Engineer: The target is a phosphoglycerate mutase family protein from leotiomyceta.

Target sequence: MKWSLLLVGVTSWMLVIANPTVYLIRHGEKPDNDDDHTLSARGKLRAQCLRRVFGSNSDYDIQLIIAERRKKNGSQRRPYDTVAPLAKDLGLVIDQTCSKWHEECVADVVKKYRGPGNILVCWEHVQLGRIAQELGTETPEHYPKKVFDQIWVDPPPYREITERVSEACPGLDDDAADDDEAE

Starting minibinder sequence: MTYDEVVEEFGEDLDEAESRLLAELFAEYPMTRKQRNRVGELFYEYDANDPEDVEKIREKAREIAEE

Computed backbone of the complex, before any changes:
Amino acid sequence: MKWSLLLVGVTSWMLVIANPTVYLIRHGEKPDNDDDHTLSARGKLRAQCLRRVFGSNSDYDIQLIIAERRKKNGSQRRPYDTVAPLAKDLGLVIDQTCSKWHEECVADVVKKYRGPGNILVCWEHVQLGRIAQELGTETPEHYPKKVFDQIWVDPPPYREITERVSEACPGLDDDAADDDEAE
Amino acid sequence: MTYDEVVEEFGEDLDEAESRLLAELFAEYPMTRKQRNRVGELFYEYDANDPEDVEKIREKAREIAEE
Repeated sequence: MKWSLLLVGVTSWMLVIANPTVYLIRHGEKPDNDDDHTLSARGKLRAQCLRRVFGSNSDYDIQLIIAERRKKNGSQRRPYDTVAPLAKDLGLVIDQTCSKWHEECVADVVKKYRGPGNILVCWEHVQLGRIAQELGTETPEHYPKKVFDQIWVDPPPYREITERVSEACPGLDDDAADDDEAE
Repeated sequence: MTYDEVVEEFGEDLDEAESRLLAELFAEYPMTRKQRNRVGELFYEYDANDPEDVEKIREKAREIAEE
């Protein structure tokens, strides 16, 4: 009887998982043609680079990937396409529950997550700050419109973005300042 | 909102028809951010390039703005 009660206590401990760090990234670069809903050549290279950045040999420990839900006609696909090669490597099904417009939905997915490891969120740049706000940050956060390589690090309890680090993709980001890029 | 303002704020992954329609609707109706997001959600169900769907979007946007 006494030992049976200890076994129940052990199973309760297995349900206690540390809250994840959330990593927020922008989708890869887009082509100049507005009718082209795909990634540009640079965006495709970035998607391949993210396999190394967030892959199983990295310290990020990504166990959930959340991206903007694609429309039925295949548009709004760039966030999905940016993380699809990585998701395949990790054996993860990309969570597309949340529309582009529904930042509160993303916060709900994060709050309901009870798995191990950390969460990668890939979105268009305007909504990344709004997603961070729904998670709990008290300050306005703005992802720069001409930047594609920032990883926003949002650890529990999600009150602030504690780090903004480059993906550091070779041939894309090794000019840390695209010194001719104007705002 | 103007078309250029919509493109600046939301246009990263919207097509031209969507951006033009949002500019019109957001200029016509005062809306909160949540109301604007609900209008944008309509593009998952309705096609901004289809005149019949555009009229449905206009009607639903008016209803959203009046809540």

Analyst: All structures and binding effects here are model predictions, so experiments might show something different.

Engineer: What do the binder mutations p.Glu8Gln and p.Asn37His do in the first round?

Analyst: They are predicted to impair binding severely. Binder Glu8 starts with a salt bridge to target Lys145, while binder Asn37 rests on target Trp101 and hydrogen bonds to its backbone and to target Glu103. The mutant cannot be placed reliably, so its contacts are unknown and neither mutation can be singled out.

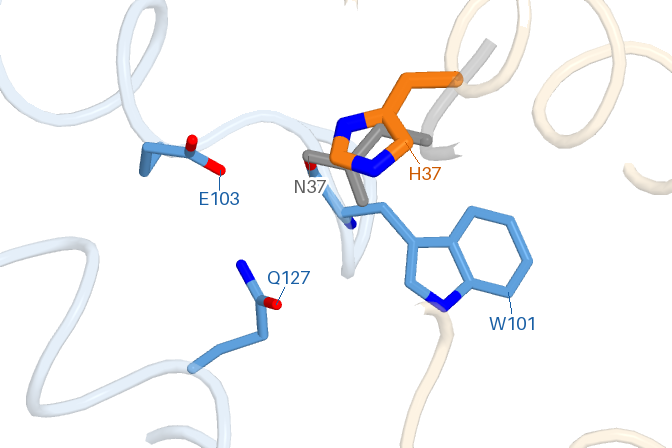
Binder p.Asn37His near target Trp101, Glu103 and Gln127, with the old side chain gray, the new one orange and target residues blue. The close-ups each come from a single predicted structure, whose polar contacts are dashed; the description keeps to bonds found in a majority of the models.

Engineer: Back on the starting design, what about p.Phe10Met?

Analyst: Computed binding goes up, and this becomes the working design. Both side chains sit against target Trp101 from the binder's first helix, but Met10 adds backbone hydrogen bonds to target Lys100 and Trp101. Flexible methionine may let the backbone settle better, outweighing losses that include the salt bridge from binder Glu9 to target Arg130.

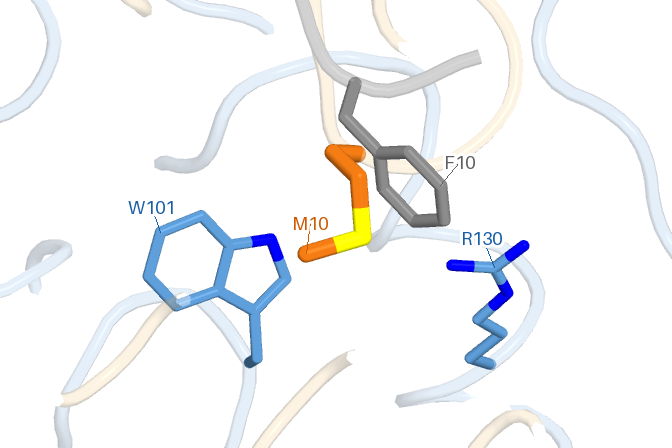
Binder p.Phe10Met with target Trp101 and Arg130.

Engineer: How do p.Glu12Arg and p.Asp13Trp fare in the adjoining loop?

Analyst: They underperform badly in silico. The original acids form salt bridges, binder Glu12 with target Arg26 and Lys30, and binder Asp13 with target Lys100. The mutant docks differently, with both new residues on target Trp101 and its arginine near the like charge of target Arg130. Removing both acids probably spoils the match to a basic patch.

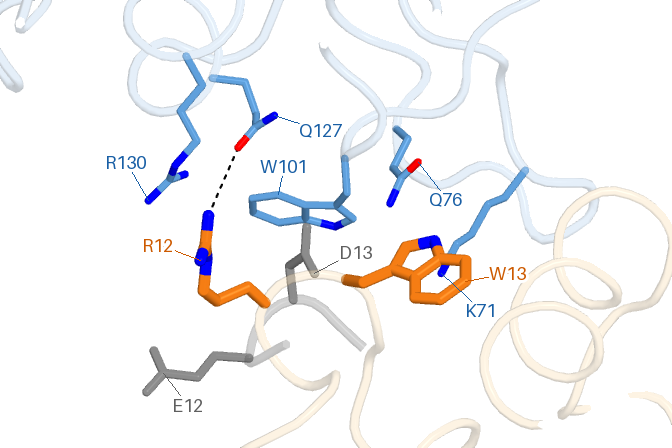
Binder p.Glu12Arg and p.Asp13Trp near target Lys71, Trp101 and Arg130, with the old binder overlaid on the new pose.

Engineer: And p.Tyr44Trp, in the third helix?

Analyst: It is predicted to destabilize the complex greatly. Binder Tyr44 nestles among target Arg69, Lys71, Ser99 and Trp101, hydrogen bonding to target Gln76 and the backbones of Arg69 and Lys100. Tryptophan still packs broadly, but of those bonds it keeps only the one to Arg69. This suggests the site suits tyrosine's size and hydroxyl.

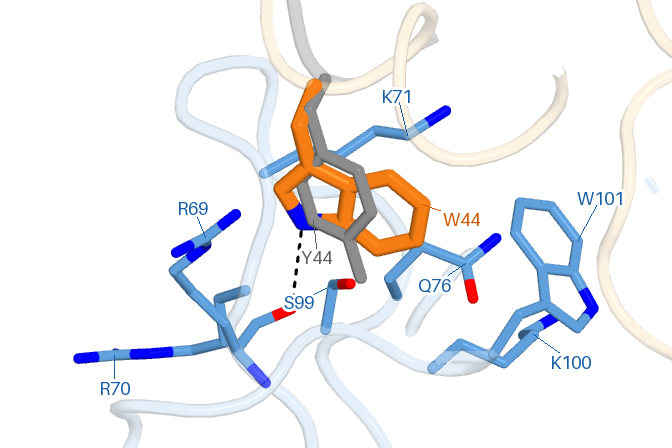
Binder p.Tyr44Trp among target Arg69, Lys71, Gln76, Lys100 and Trp101.

Engineer: What comes of p.Asp13Gly with p.Glu41Met?

Analyst: Computed binding is essentially unchanged, and the pair is not kept. Binder Gly13 loses the salt bridge to target Lys100 but escapes the like charge of target Glu68. In the third helix, binder Met41 trades a hydrogen bond to target Ser99 for contact with target His102. Gains and losses may cancel.

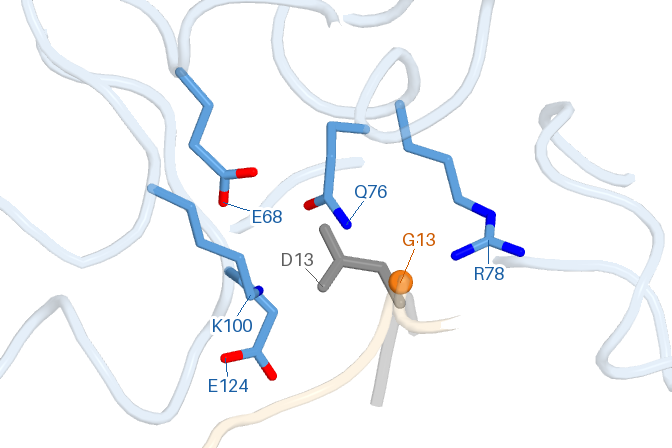
Binder p.Asp13Gly with target Glu68, Gln76 and Lys100.

Engineer: How about p.Arg33Ala and p.Asn37Ser, both in the third helix?

Analyst: The variant is predicted to bind about equally well, so the working design stays. Binder Arg33 pairs with target Glu103 but also lies against positively charged target Arg130. Alanine gives up both attraction and repulsion, perhaps an even exchange. Binder Ser37 still rests on target Trp101.

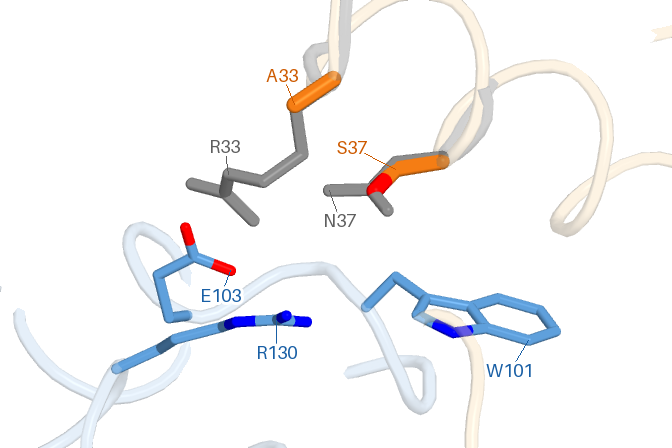
Binder p.Arg33Ala and p.Asn37Ser with target Trp101, Glu103 and Arg130.

Engineer: What happens with p.Asp13Pro and p.Arg33Met?

Analyst: Computed binding drops sharply. Binder Pro13 contacts target Gln76 and binder Met33 lies on target Arg130, but both positions lose their salt bridges, and binder Glu12 loses target Arg26. Since variants carrying glycine or alanine at these sites hold level, proline's rigidity may be distorting the loop, though this round doesn't isolate it.

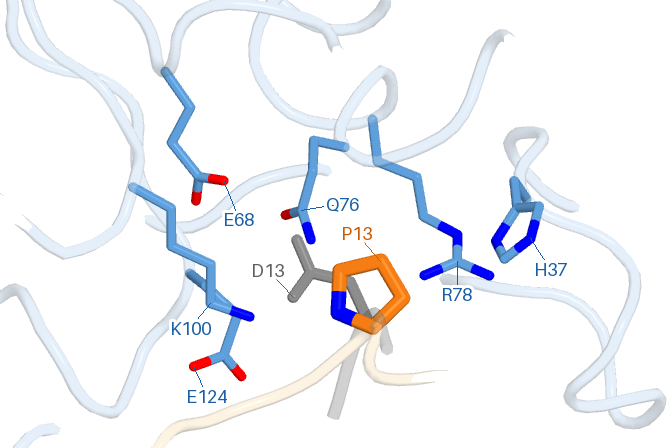
Binder p.Asp13Pro with target Gln76, Lys100 and Glu124.

Engineer: What does the round with p.Met10Leu and p.Glu12His show?

Analyst: That variant is predicted to bind worse. Binder Leu10 stays against target Trp101 but loses its backbone hydrogen bond there. Binder His12 only grazes target Lys30 and His125, and the salt bridges to target Arg26 and Lys30 vanish. Mostly neutral histidine is plausibly a poor substitute for an acid, although either mutation could contribute.

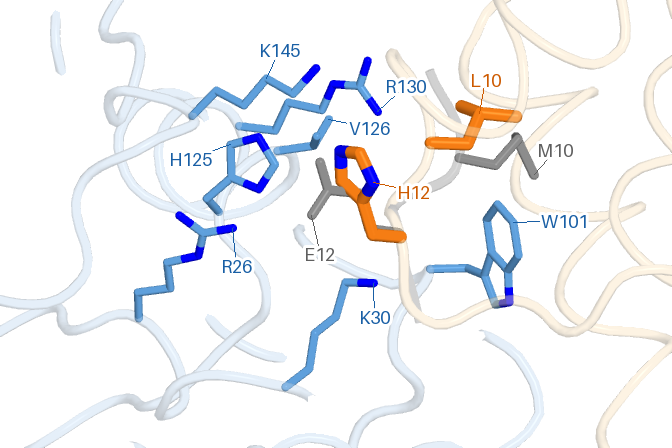
Binder p.Glu12His and p.Met10Leu with target Arg26, Lys30, Trp101 and His125.

Engineer: And p.Glu9Ala together with p.Glu12Met?

Analyst: They underperform by a wide margin in silico. Binder Ala9 retains the backbone hydrogen bond to target Arg130. Binder Met12 lies on target His125 and makes backbone hydrogen bonds to target Lys100 and Glu124, but cannot form salt bridges. The missing charge at position 12 again looks the likelier cause.

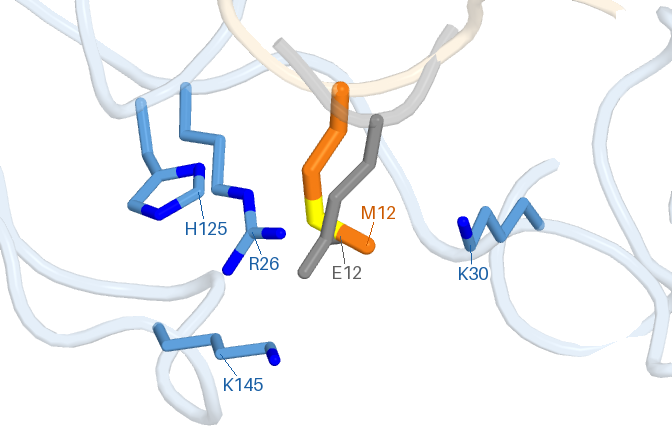
Binder p.Glu12Met with target Arg26, Lys30 and His125.

Engineer: What is the result of p.Gly11Glu and p.Glu41Leu?

Analyst: They are predicted to destabilize the complex strongly. The binder shifts pose, its Glu11 just skimming target Trp101 and His102. Binder Leu41 hardly reaches target Ser99 and lacks glutamate's packing on Trp101. The loop may need glycine's backbone freedom, but the two effects can't be separated.

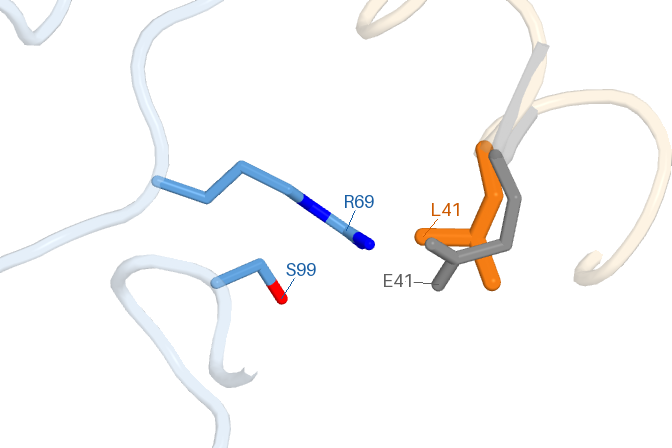
Binder p.Glu41Leu near target Arg69 and Ser99, with the old binder overlaid on the new pose.

Engineer: How does p.Leu14Glu do alone?

Analyst: Computed binding falls steeply. Like leucine, this loop glutamate touches target Trp101, and it adds a salt bridge to target Lys71 and a hydrogen bond to target Gln76. However, binder Tyr44 loses its bond to Gln76, and binder Met10 its backbone bond to Trp101. New polar contacts apparently don't repay disturbing those neighbors and putting charge beside an aromatic ring.

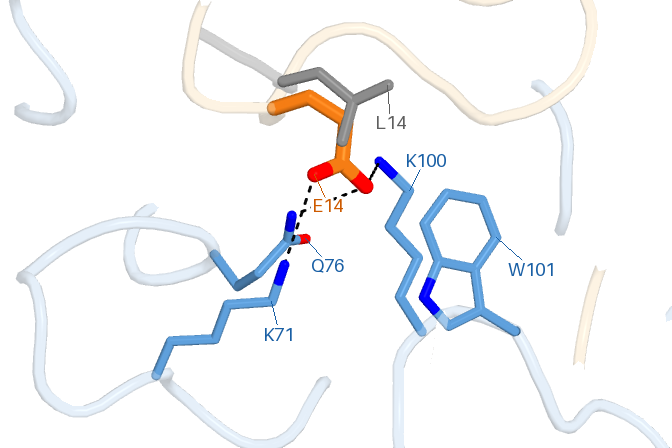
Binder p.Leu14Glu with target Lys71, Gln76 and Trp101.

Engineer: What about p.Asp15Met with p.Glu41Met?

Analyst: Predicted binding holds roughly steady, and neither is carried forward. In the loop, binder Met15 removes a like charge near target Asp35 and meets target His37 and Ser75, while binder Met41 reaches target His102. Possibly offsetting that, salt bridges disappear between binder Glu12 and target Arg26, and between binder Arg33 and target Glu103.

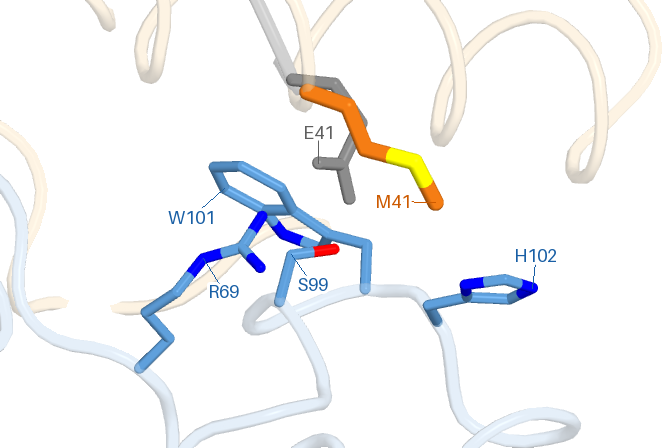
Binder p.Glu41Met with target Ser99, Trp101 and His102.

Engineer: And when p.Glu41Met comes with p.Arg58Lys?

Analyst: This pair is predicted to improve binding, and both join the working design. Binder Met41 lies across target Trp101 and His102, rings that suit its pliable, nonpolar side chain. Binder Asp13 leaves target Glu68 and engages target His37 and Ser75. Position 58, in the binder's fourth helix, has no lasting target contact either way. Since Met41 also appears in two neutral pairs, it can't take sole credit.

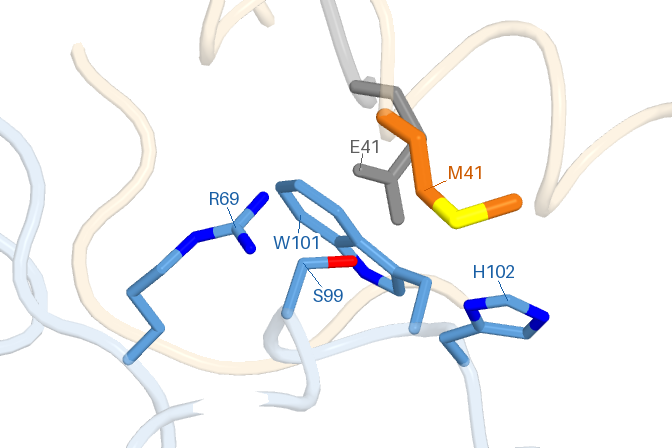
Binder p.Glu41Met with target Arg69, Ser99, Trp101 and His102.

Engineer: From that design, what do p.Met10Tyr and p.Glu18Tyr do?

Analyst: The variant is predicted to bind far worse. It replaces binder Met10, which sits on target Trp101, and the second helix's Glu18, which forms a salt bridge with target Lys71. No trustworthy arrangement of the complex emerges, so crowding and lost charge pairing are only guesses.

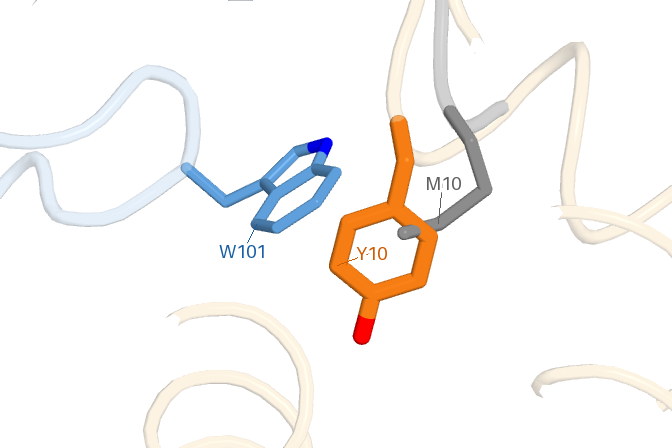
Binder p.Met10Tyr with target Trp101.

Engineer: What about p.Met10Leu by itself?

Analyst: It underperforms heavily in silico. Binder Leu10 keeps the packing and backbone hydrogen bond with target Trp101 and even adds a bond to target Lys100, so the contacts don't explain the drop. Methionine's unbranched shape may fit better than either leucine or phenylalanine.

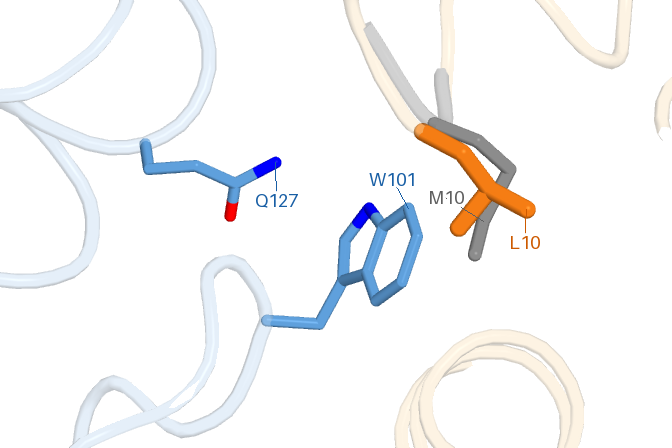
Binder p.Met10Leu with target Trp101 and Gln127.

Engineer: How do p.Arg33Leu and p.Phe43Leu fare in the third helix?

Analyst: They outperform the working design in silico, and both are kept. By now binder Arg33 has no salt bridge to target Glu103 yet still lies against target Arg130. Leucine preserves that packing without the like charge. Binder Leu43 makes a backbone hydrogen bond to target Lys71, which phenylalanine only brushes. Either change could account for the gain.

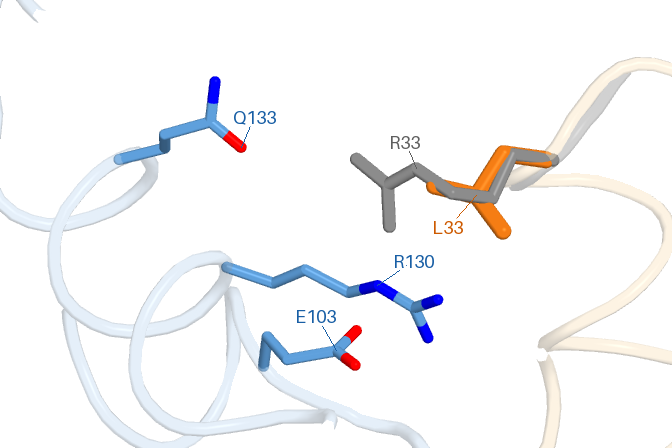
Binder p.Arg33Leu with target Glu103, Arg130 and Gln133.

Engineer: And p.Lys34Tyr with p.Met41Leu?

Analyst: They are predicted to impair binding greatly. Binder Lys34 forms a salt bridge with target Glu134, whereas tyrosine finds no stable partner. Binder Leu41 still contacts target His102 and also touches Trp101. The lost salt bridge is the more visible explanation, but leucine's branching could matter too.

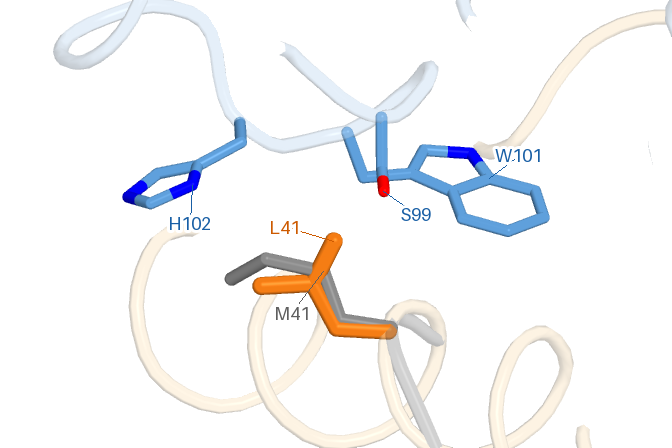
Binder p.Met41Leu with target Ser99, Trp101 and His102.

Engineer: Which design comes out best overall?

Analyst: The one carrying p.Phe10Met, p.Arg33Leu, p.Glu41Met, p.Phe43Leu and p.Arg58Lys. It is predicted to bind far better than the start, with a confidently modelled interface.

Its sequence is: MTYDEVVEEMGEDLDEAESRLLAELFAEYPMTLKQRNRVGMLLYEYDANDPEDVEKIKEKAREIAEE

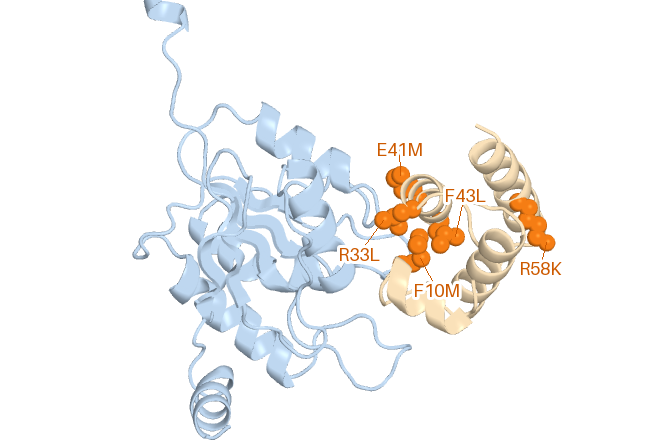
The final complex, with the target pale blue, the binder pale orange and side chains that differ from the start as orange spheres.

Engineer: So what does this target want from a binder?

Analyst: The predictions favor surrounding target Trp101 with uncharged side chains: the binder's flexible Met10, nonpolar Leu14, and hydrogen-bonding Asn37 and Tyr44. Nearby, they favor binder Met41 on target His102, Leu33 against target Arg130 and Leu43 beside target Lys71, though each arrives as part of a pair.

Around that core, the favored design matches charges, with binder Glu8, Glu12 and Glu18 facing target Lys145, Lys30 and Lys71 respectively, and binder Lys34 facing target Glu134. Every variant replacing Glu12 has lower computed binding, although each carries another mutation.

The clearest things to avoid in the binder are leucine at 10, glutamate at 14 and tryptophan at 44, each predicted to impair binding greatly on its own despite adding contacts. Paired mutations also suggest caution with replacing Gly11, or placing proline at 13 or leucine at 41.